Mutating a minibinder against a Naegleria ADF-H domain

The target was an ADF-H domain-containing protein from Naegleria, possibly just one domain of it. The site combined a short helix, a neighboring strand and loop, and the start of the chain.

The target sequence: MASIAQEVENAWESLKSDSIKWFTFIPEKTEIVKDAEGNGDWSEFLSNFGPTDVKFGIFRAVAVDDDSRRTKYILVAWTGPQCNAMKRSKVAANKTAVTQKFAIHVDVQASDVDLLSQEEIIAKLNSSTGAHKPKSYEF

The starting design, an 84-residue minibinder: MKDKELDKKIEKLAQFIFKAIAKLKKEVKESEDDDLADAVKEFEEEFVDFVDDGADEIDEEEQMAKLEKFLEKLARLIKKLKKQ

Predicted structure:
Amino acid sequence: MASIAQEVENAWESLKSDSIKWFTFIPEKTEIVKDAEGNGDWSEFLSNFGPTDVKFGIFRAVAVDDDSRRTKYILVAWTGPQCNAMKRSKVAANKTAVTQKFAIHVDVQASDVDLLSQEEIIAKLNSSTGAHKPKSYEF
Amino acid sequence: MKDKELDKKIEKLAQFIFKAIAKLKKEVKESEDDDLADAVKEFEEEFVDFVDDGADEIDEEEQMAKLEKFLEKLARLIKKLKKQ
Repeated sequence: MASIAQEVENAWESLKSDSIKWFTFIPEKTEIVKDAEGNGDWSEFLSNFGPTDVKFGIFRAVAVDDDSRRTKYILVAWTGPQCNAMKRSKVAANKTAVTQKFAIHVDVQASDVDLLSQEEIIAKLNSSTGAHKPKSYEF
Repeated sequence: MKDKELDKKIEKLAQFIFKAIAKLKKEVKESEDDDLADAVKEFEEEFVDFVDDGADEIDEEEQMAKLEKFLEKLARLIKKLKKQ
């Protein structure tokens, strides 16, 4: 079980306080360490996921309804298409620790950015809300 | 020699070993057996070094052979824990 570094937990607190919009973190040896962070949109966030990368990212989106705005945390578990089977196993092995540590609303494992379109993420978010669907999402 | 079936087997077996290590670390902590805890920690370090660094140096057939050796060592650690 890889330990989550304090800098990753600090980034999560920054995300919850709205001082950043996303951050990424990577499994290295027996730790999960911080990689990057930013305030850009979904496109900027996705630019962090390269073909040889094994990493996680959390993005803060907002579900918008008539009288409410609710934060939604999206976890991306990325296994680049050029990484080997051993590297890919690290994502699956650490995903539970991540989802147990942070309050994630939806998670997606992907090796192709085409599977990470806003439309694909919205579909997953809507599936997780039961019968009520918000009017829109802000990314 | 990249066999799609072998590639999947390697990924699943490595994932299984990671999950077994996590379970062992929790159980050995509860047992308060410091020697076994050190052995599990050393096993984990050896395995992650292989996954992160060593596996890139060898082909998938050799990777599978190494994973099988890690499985044998893992089985011995599990057996030691159950004797308590």

All structures and outcomes here were computed rather than measured, so read every effect on binding as a prediction.

The target helix presented nonpolar A85, M86, A92 and A93 among polar S89 and positively charged K87, R88 and K90, with N84, K29 and T30 in nearby loops. The binder's first helix ran along it. Its second helix brought acidic side chains to the target's lysines, and all three binder helices met the target's M86.

The first mutant combined D52E in the binder's second helix with Q63N in the third, and it scored below the starting design. The longer glutamate kept the salt bridge to target K90 but lost the hydrogen bond to the backbone of K29, while N63 still touched M86. New backbone hydrogen bonds to target N84 apparently did not offset that loss and others along the first helix.

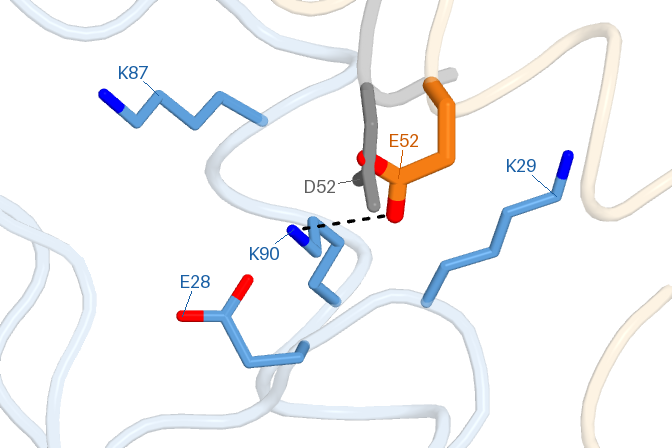
D52E is shown with the old side chain in gray, the new one in orange, and target E28, K29, K87 and K90 in blue. Here and below, any dashes link polar atoms that lie close in one sampled model; the text follows the consensus of the predictions, so the two can differ.

V51M and D53E, both in the second helix, made the design far less likely to bind, by the model. Valine had rested against target M86 and K90, whereas methionine reached only M86. E53 preserved the salt bridge to K29, though binder D52 stopped nestling against that lysine. A compact, branched residue may fit position 51 better, but the mutations were not tested separately.

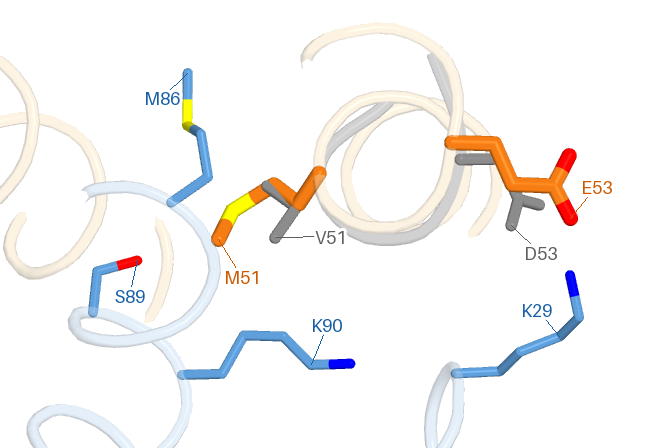
V51M and D53E are shown with target K29, M86, S89 and K90.

Next came Q15T and K19Q in the first helix, and this mutant scored above the starting design. Q15 had touched target A92; threonine touched both A92 and A93. Q19 also reached A93, where lysine had made no lasting contact. Either mutation could have helped by covering this small nonpolar patch. Both were carried forward in the best design so far.

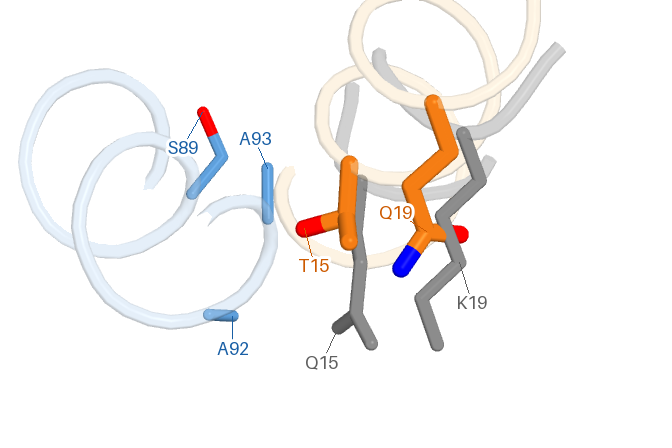
Q15T and K19Q are shown with target S89, A92 and A93.

With A14E and T15E in the same helix, the mutant scored far below the best design so far. A14 had just grazed target M86 and S89, and T15 had lain against A92 and A93. The mutant could not be placed reliably on the target, so its contacts were unknown. Long, charged side chains were plausibly a poor match for this close, mostly nonpolar surface.

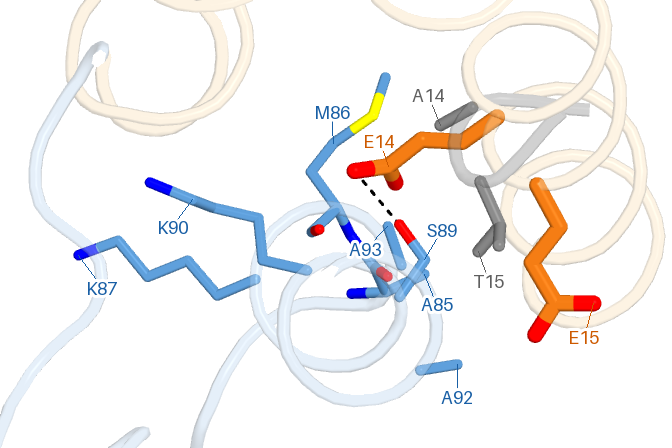
A14E and T15E are shown with target residues including M86, S89, A92 and A93.

E11H in the first helix and E44D in the second left the design less likely to bind, by the model. Histidine stayed against target A85 and R88 and added S89, but gave up glutamate's salt bridge to R88. D44 still touched T30, yet binder D49 and D53 lost their salt bridges to K29. Reduced charge pairing in either region might explain the drop.

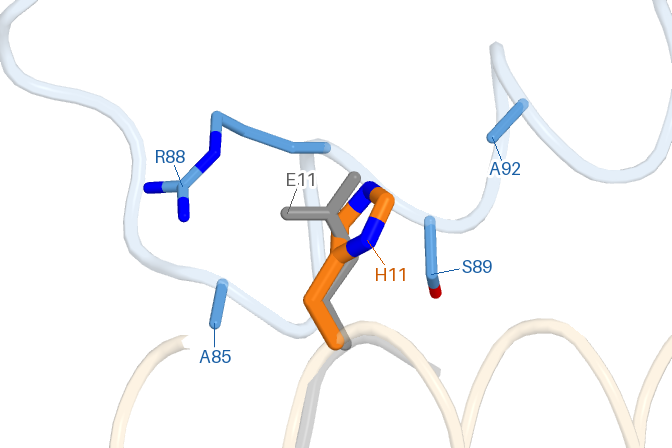
E11H is shown with target A85, R88, S89 and A92.

Another mutant paired E11Q with V48T in the second helix. It scored below the best design so far. Glutamine replaced the salt bridge to target R88 with a hydrogen bond and also touched S89. Threonine lay against K29 as valine had, but with a hydroxyl in place of a methyl group, which may suit the lysine's hydrocarbon stem less well. The contacts alone did not settle which mutation mattered.

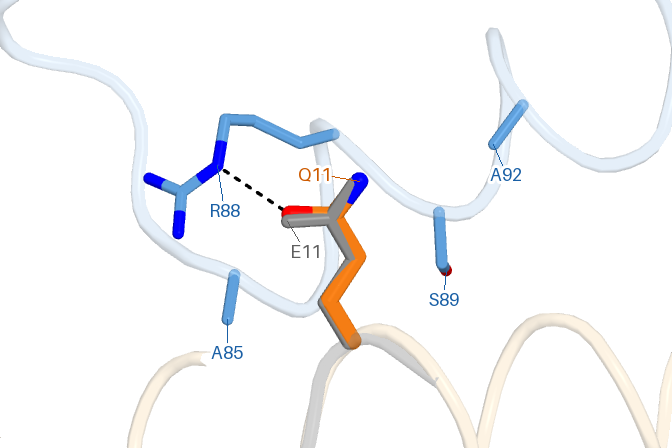
E11Q is shown with target A85, R88, S89 and A92.

I10F in the first helix, together with V48E, made binding far less likely, by the model. Isoleucine had touched target A85 and M86; phenylalanine kept only M86, and binder Q63 lost its contact there. E48 remained against K29 and even gained a salt bridge to K90. A bulky ring beside M86, or a charge replacing the nonpolar valine, may have cost more than that bridge returned.

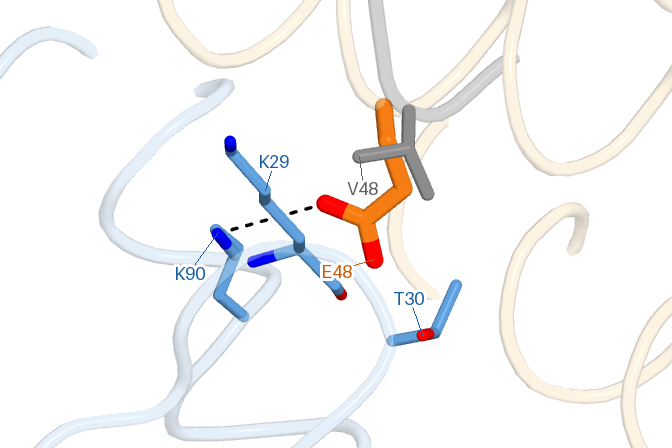
V48E is shown with target K29, T30 and K90.

The mutant carrying E11D and, in the third helix, L67K scored far below the best design so far. E11 had formed a salt bridge with target R88, and L67 had helped enclose M86. No dependable arrangement of the complex emerged afterward. Putting a charge in the nonpolar lining around M86 was one likely cause, although shortening the acid could also have contributed.

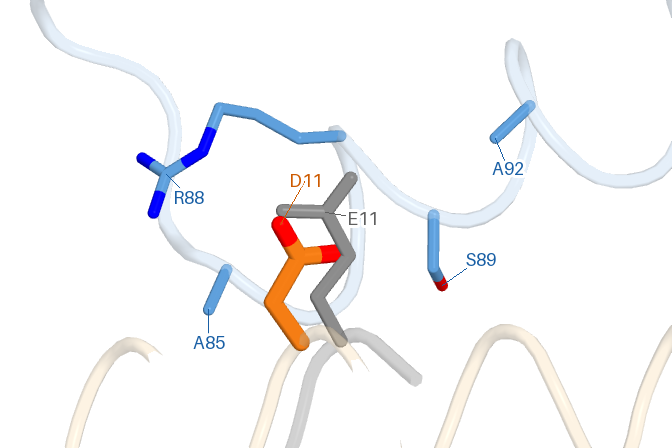
E11D is shown with target A85, R88, S89 and A92.

I10V came with L67R, and the result was much less likely to bind, by the model. Valine retained isoleucine's contacts with target A85 and M86, and arginine, like leucine, touched M86. The surroundings shifted, however: binder A14 and F47 met M86, while A55 and Q63 left it. This suggested a pocket that accommodated charge poorly, with the smaller valine possibly adding to the cost.

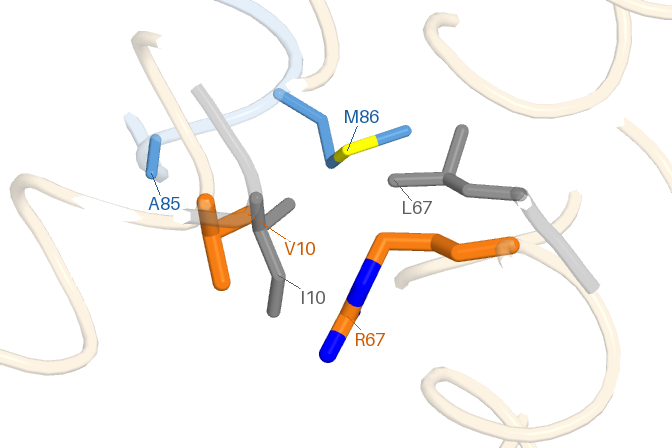
I10V and L67R are shown with target A85 and M86.

D7A and E11K, both in the first helix, gave a mutant that scored below the best design so far. Each acid had formed a salt bridge with target R88. Now A7 only brushed A85, and K11 lay along A85, R88 and S89. Removing the arginine's negative partners and setting a positive charge beside it probably accounted for the decline.

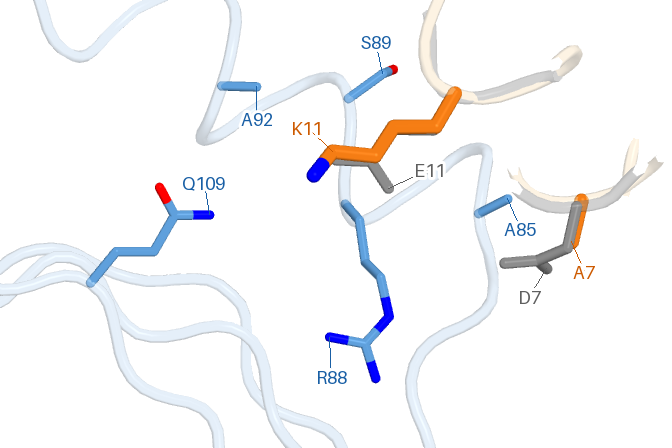
E11K and D7A are shown with target A85, R88, S89, A92 and Q109.

After I10L and K12Q in the first helix, the design was about as likely to bind as before, by the model. Leucine kept target M86 but not A85, and position 12 had no consistent target contact with either side chain. Binder A14 gained contact with M86 as F50 and Q63 lost it. A similarly sized aliphatic residue thus seemed tolerable at position 10, but neither mutation was kept.

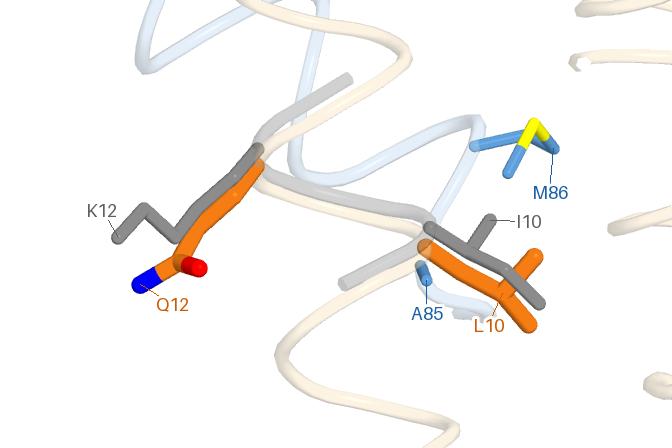
I10L and K12Q are shown with target A85 and M86.

Combining E11D with E44I produced a mutant that scored far below the best design so far. Aspartate held the salt bridge to target R88 but lost glutamate's snug fit against A85 and R88. Isoleucine scarcely reached T30, where E44 had rested, and binder D49 and D53 lost their bridges to K29. Those bridges had also vanished in the mutant containing E44D, hinting that E44 helped position the second helix.

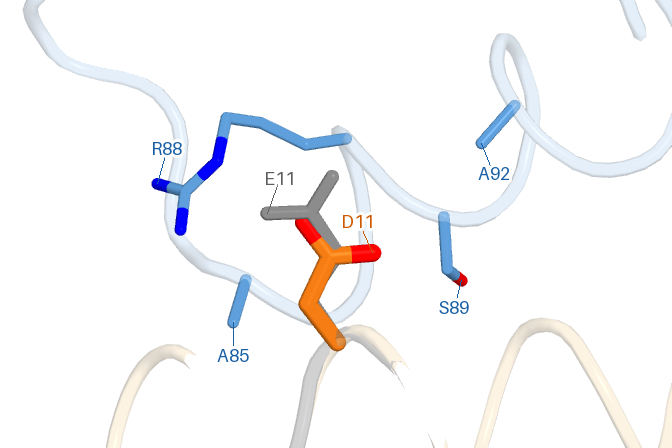
E11D is shown with target A85, R88, S89 and A92.

K2T, in the binder's opening loop, and F18L, in the first helix, made the design more likely to bind, by the model. Phenylalanine had touched target K90 and A93; leucine kept both and added S89, perhaps settling against the helix more easily than a rigid ring. Position 2 had no stable target contact before or after, making F18L the likelier, though unproven, cause. Both mutations joined the best design so far.

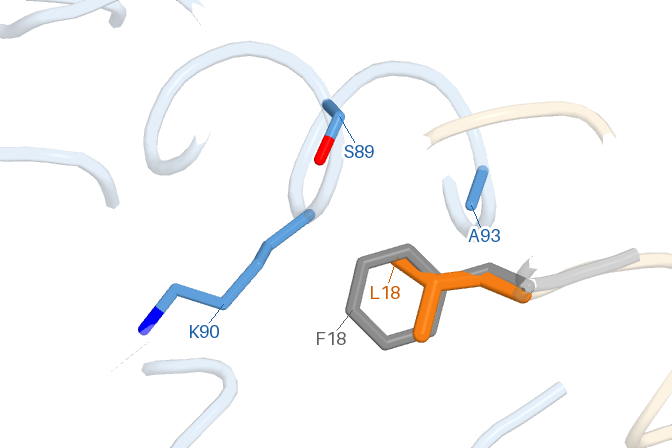
F18L is shown with target S89, K90 and A93.

On that new background, D52V in the second helix and Q63R in the third scored far below the best design so far. Valine still touched target K29, but could make neither aspartate's hydrogen bond to its backbone nor the salt bridge to K90. Position 63 moved from M86 to N84, and binder E44 left T30. As with D52E, losing the backbone bond was a plausible cause, although position 63 changed both times.

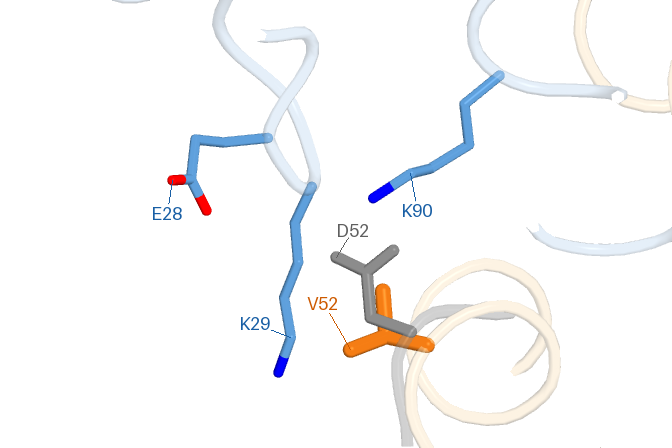
D52V is shown with target E28, K29 and K90.

E11Q, paired this time with D49N in the second helix, scored about level with the best design so far and was not retained. Salt bridges to target R88 and K29 became hydrogen bonds, and Q11 added S89 to its contacts with A85 and R88. Neutral amides of matching length apparently sufficed here. That pointed toward V48T in the earlier E11Q mutant, though the backgrounds differed.

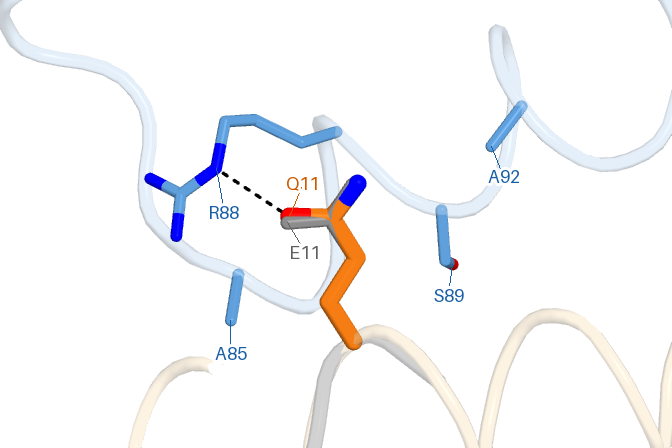
E11Q is shown with target A85, R88, S89 and A92.

With L18K in the first helix and E45P in the second, binding became far less likely, by the model. Lysine kept leucine's contacts with target K90 and A93 but lost S89, and it brought like charges together. E45 had only skimmed T30, and proline made no sustained contact. Proline can distort a helix, which might explain why binder E44 left T30 and D52 lost its hydrogen bond to the K29 backbone.

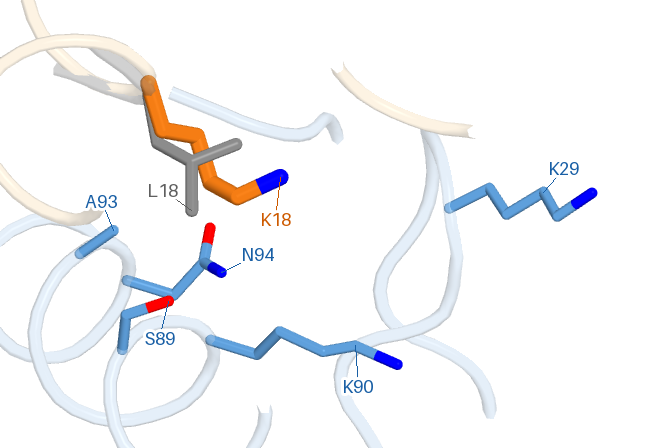
L18K is shown with target K29, S89, K90, A93 and N94.

The best design overall carried K2T, Q15T, F18L and K19Q. It scored far above the starting design, and its interface was predicted with confidence.

Its sequence: MTDKELDKKIEKLATFILQAIAKLKKEVKESEDDDLADAVKEFEEEFVDFVDDGADEIDEEEQMAKLEKFLEKLARLIKKLKKQ

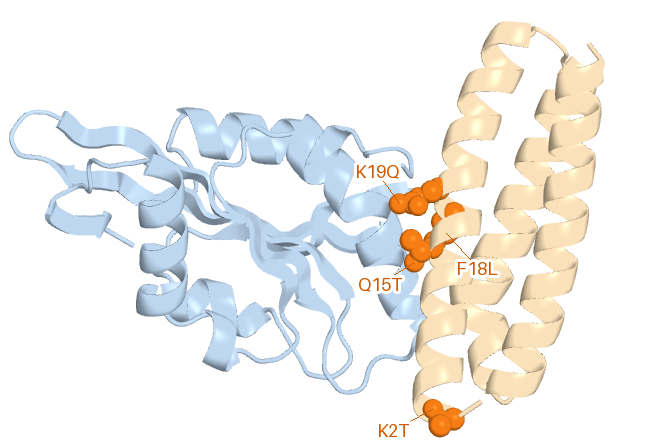
The final complex is shown with the target in pale blue, the binder in pale orange, and side chains that differ from the start as orange spheres.

So what did this target want from a binder? The predictions favored a largely nonpolar pocket around target M86, built from binder I10, F50, V51, A55 and L67 together with Q63, with leucine tolerated at position 10. Along target S89, K90, A92 and A93, they favored the uncharged set of T15, L18 and Q19, with a small alanine nearby at binder position 14.

Around that center, they favored polar partners for the target's basic residues. Binder D52 linked the K29 backbone to K90, supported by V48 and D53 at K29, E44 at T30 and D56 at N84. Binder D7 and E11 faced R88 and D49 faced K29, although amides of the same length served about as well at positions 11 and 49.

Because mutations came in pairs, the cautions for single positions remained inferences. The predictions argued against charges at binder positions 14, 15, 18, 48 and 67, an aromatic ring at 10, a longer side chain at 51, and proline within the second helix. They also disfavored replacing D52 or E44, shortening E11, or leaving target R88 without an acidic partner.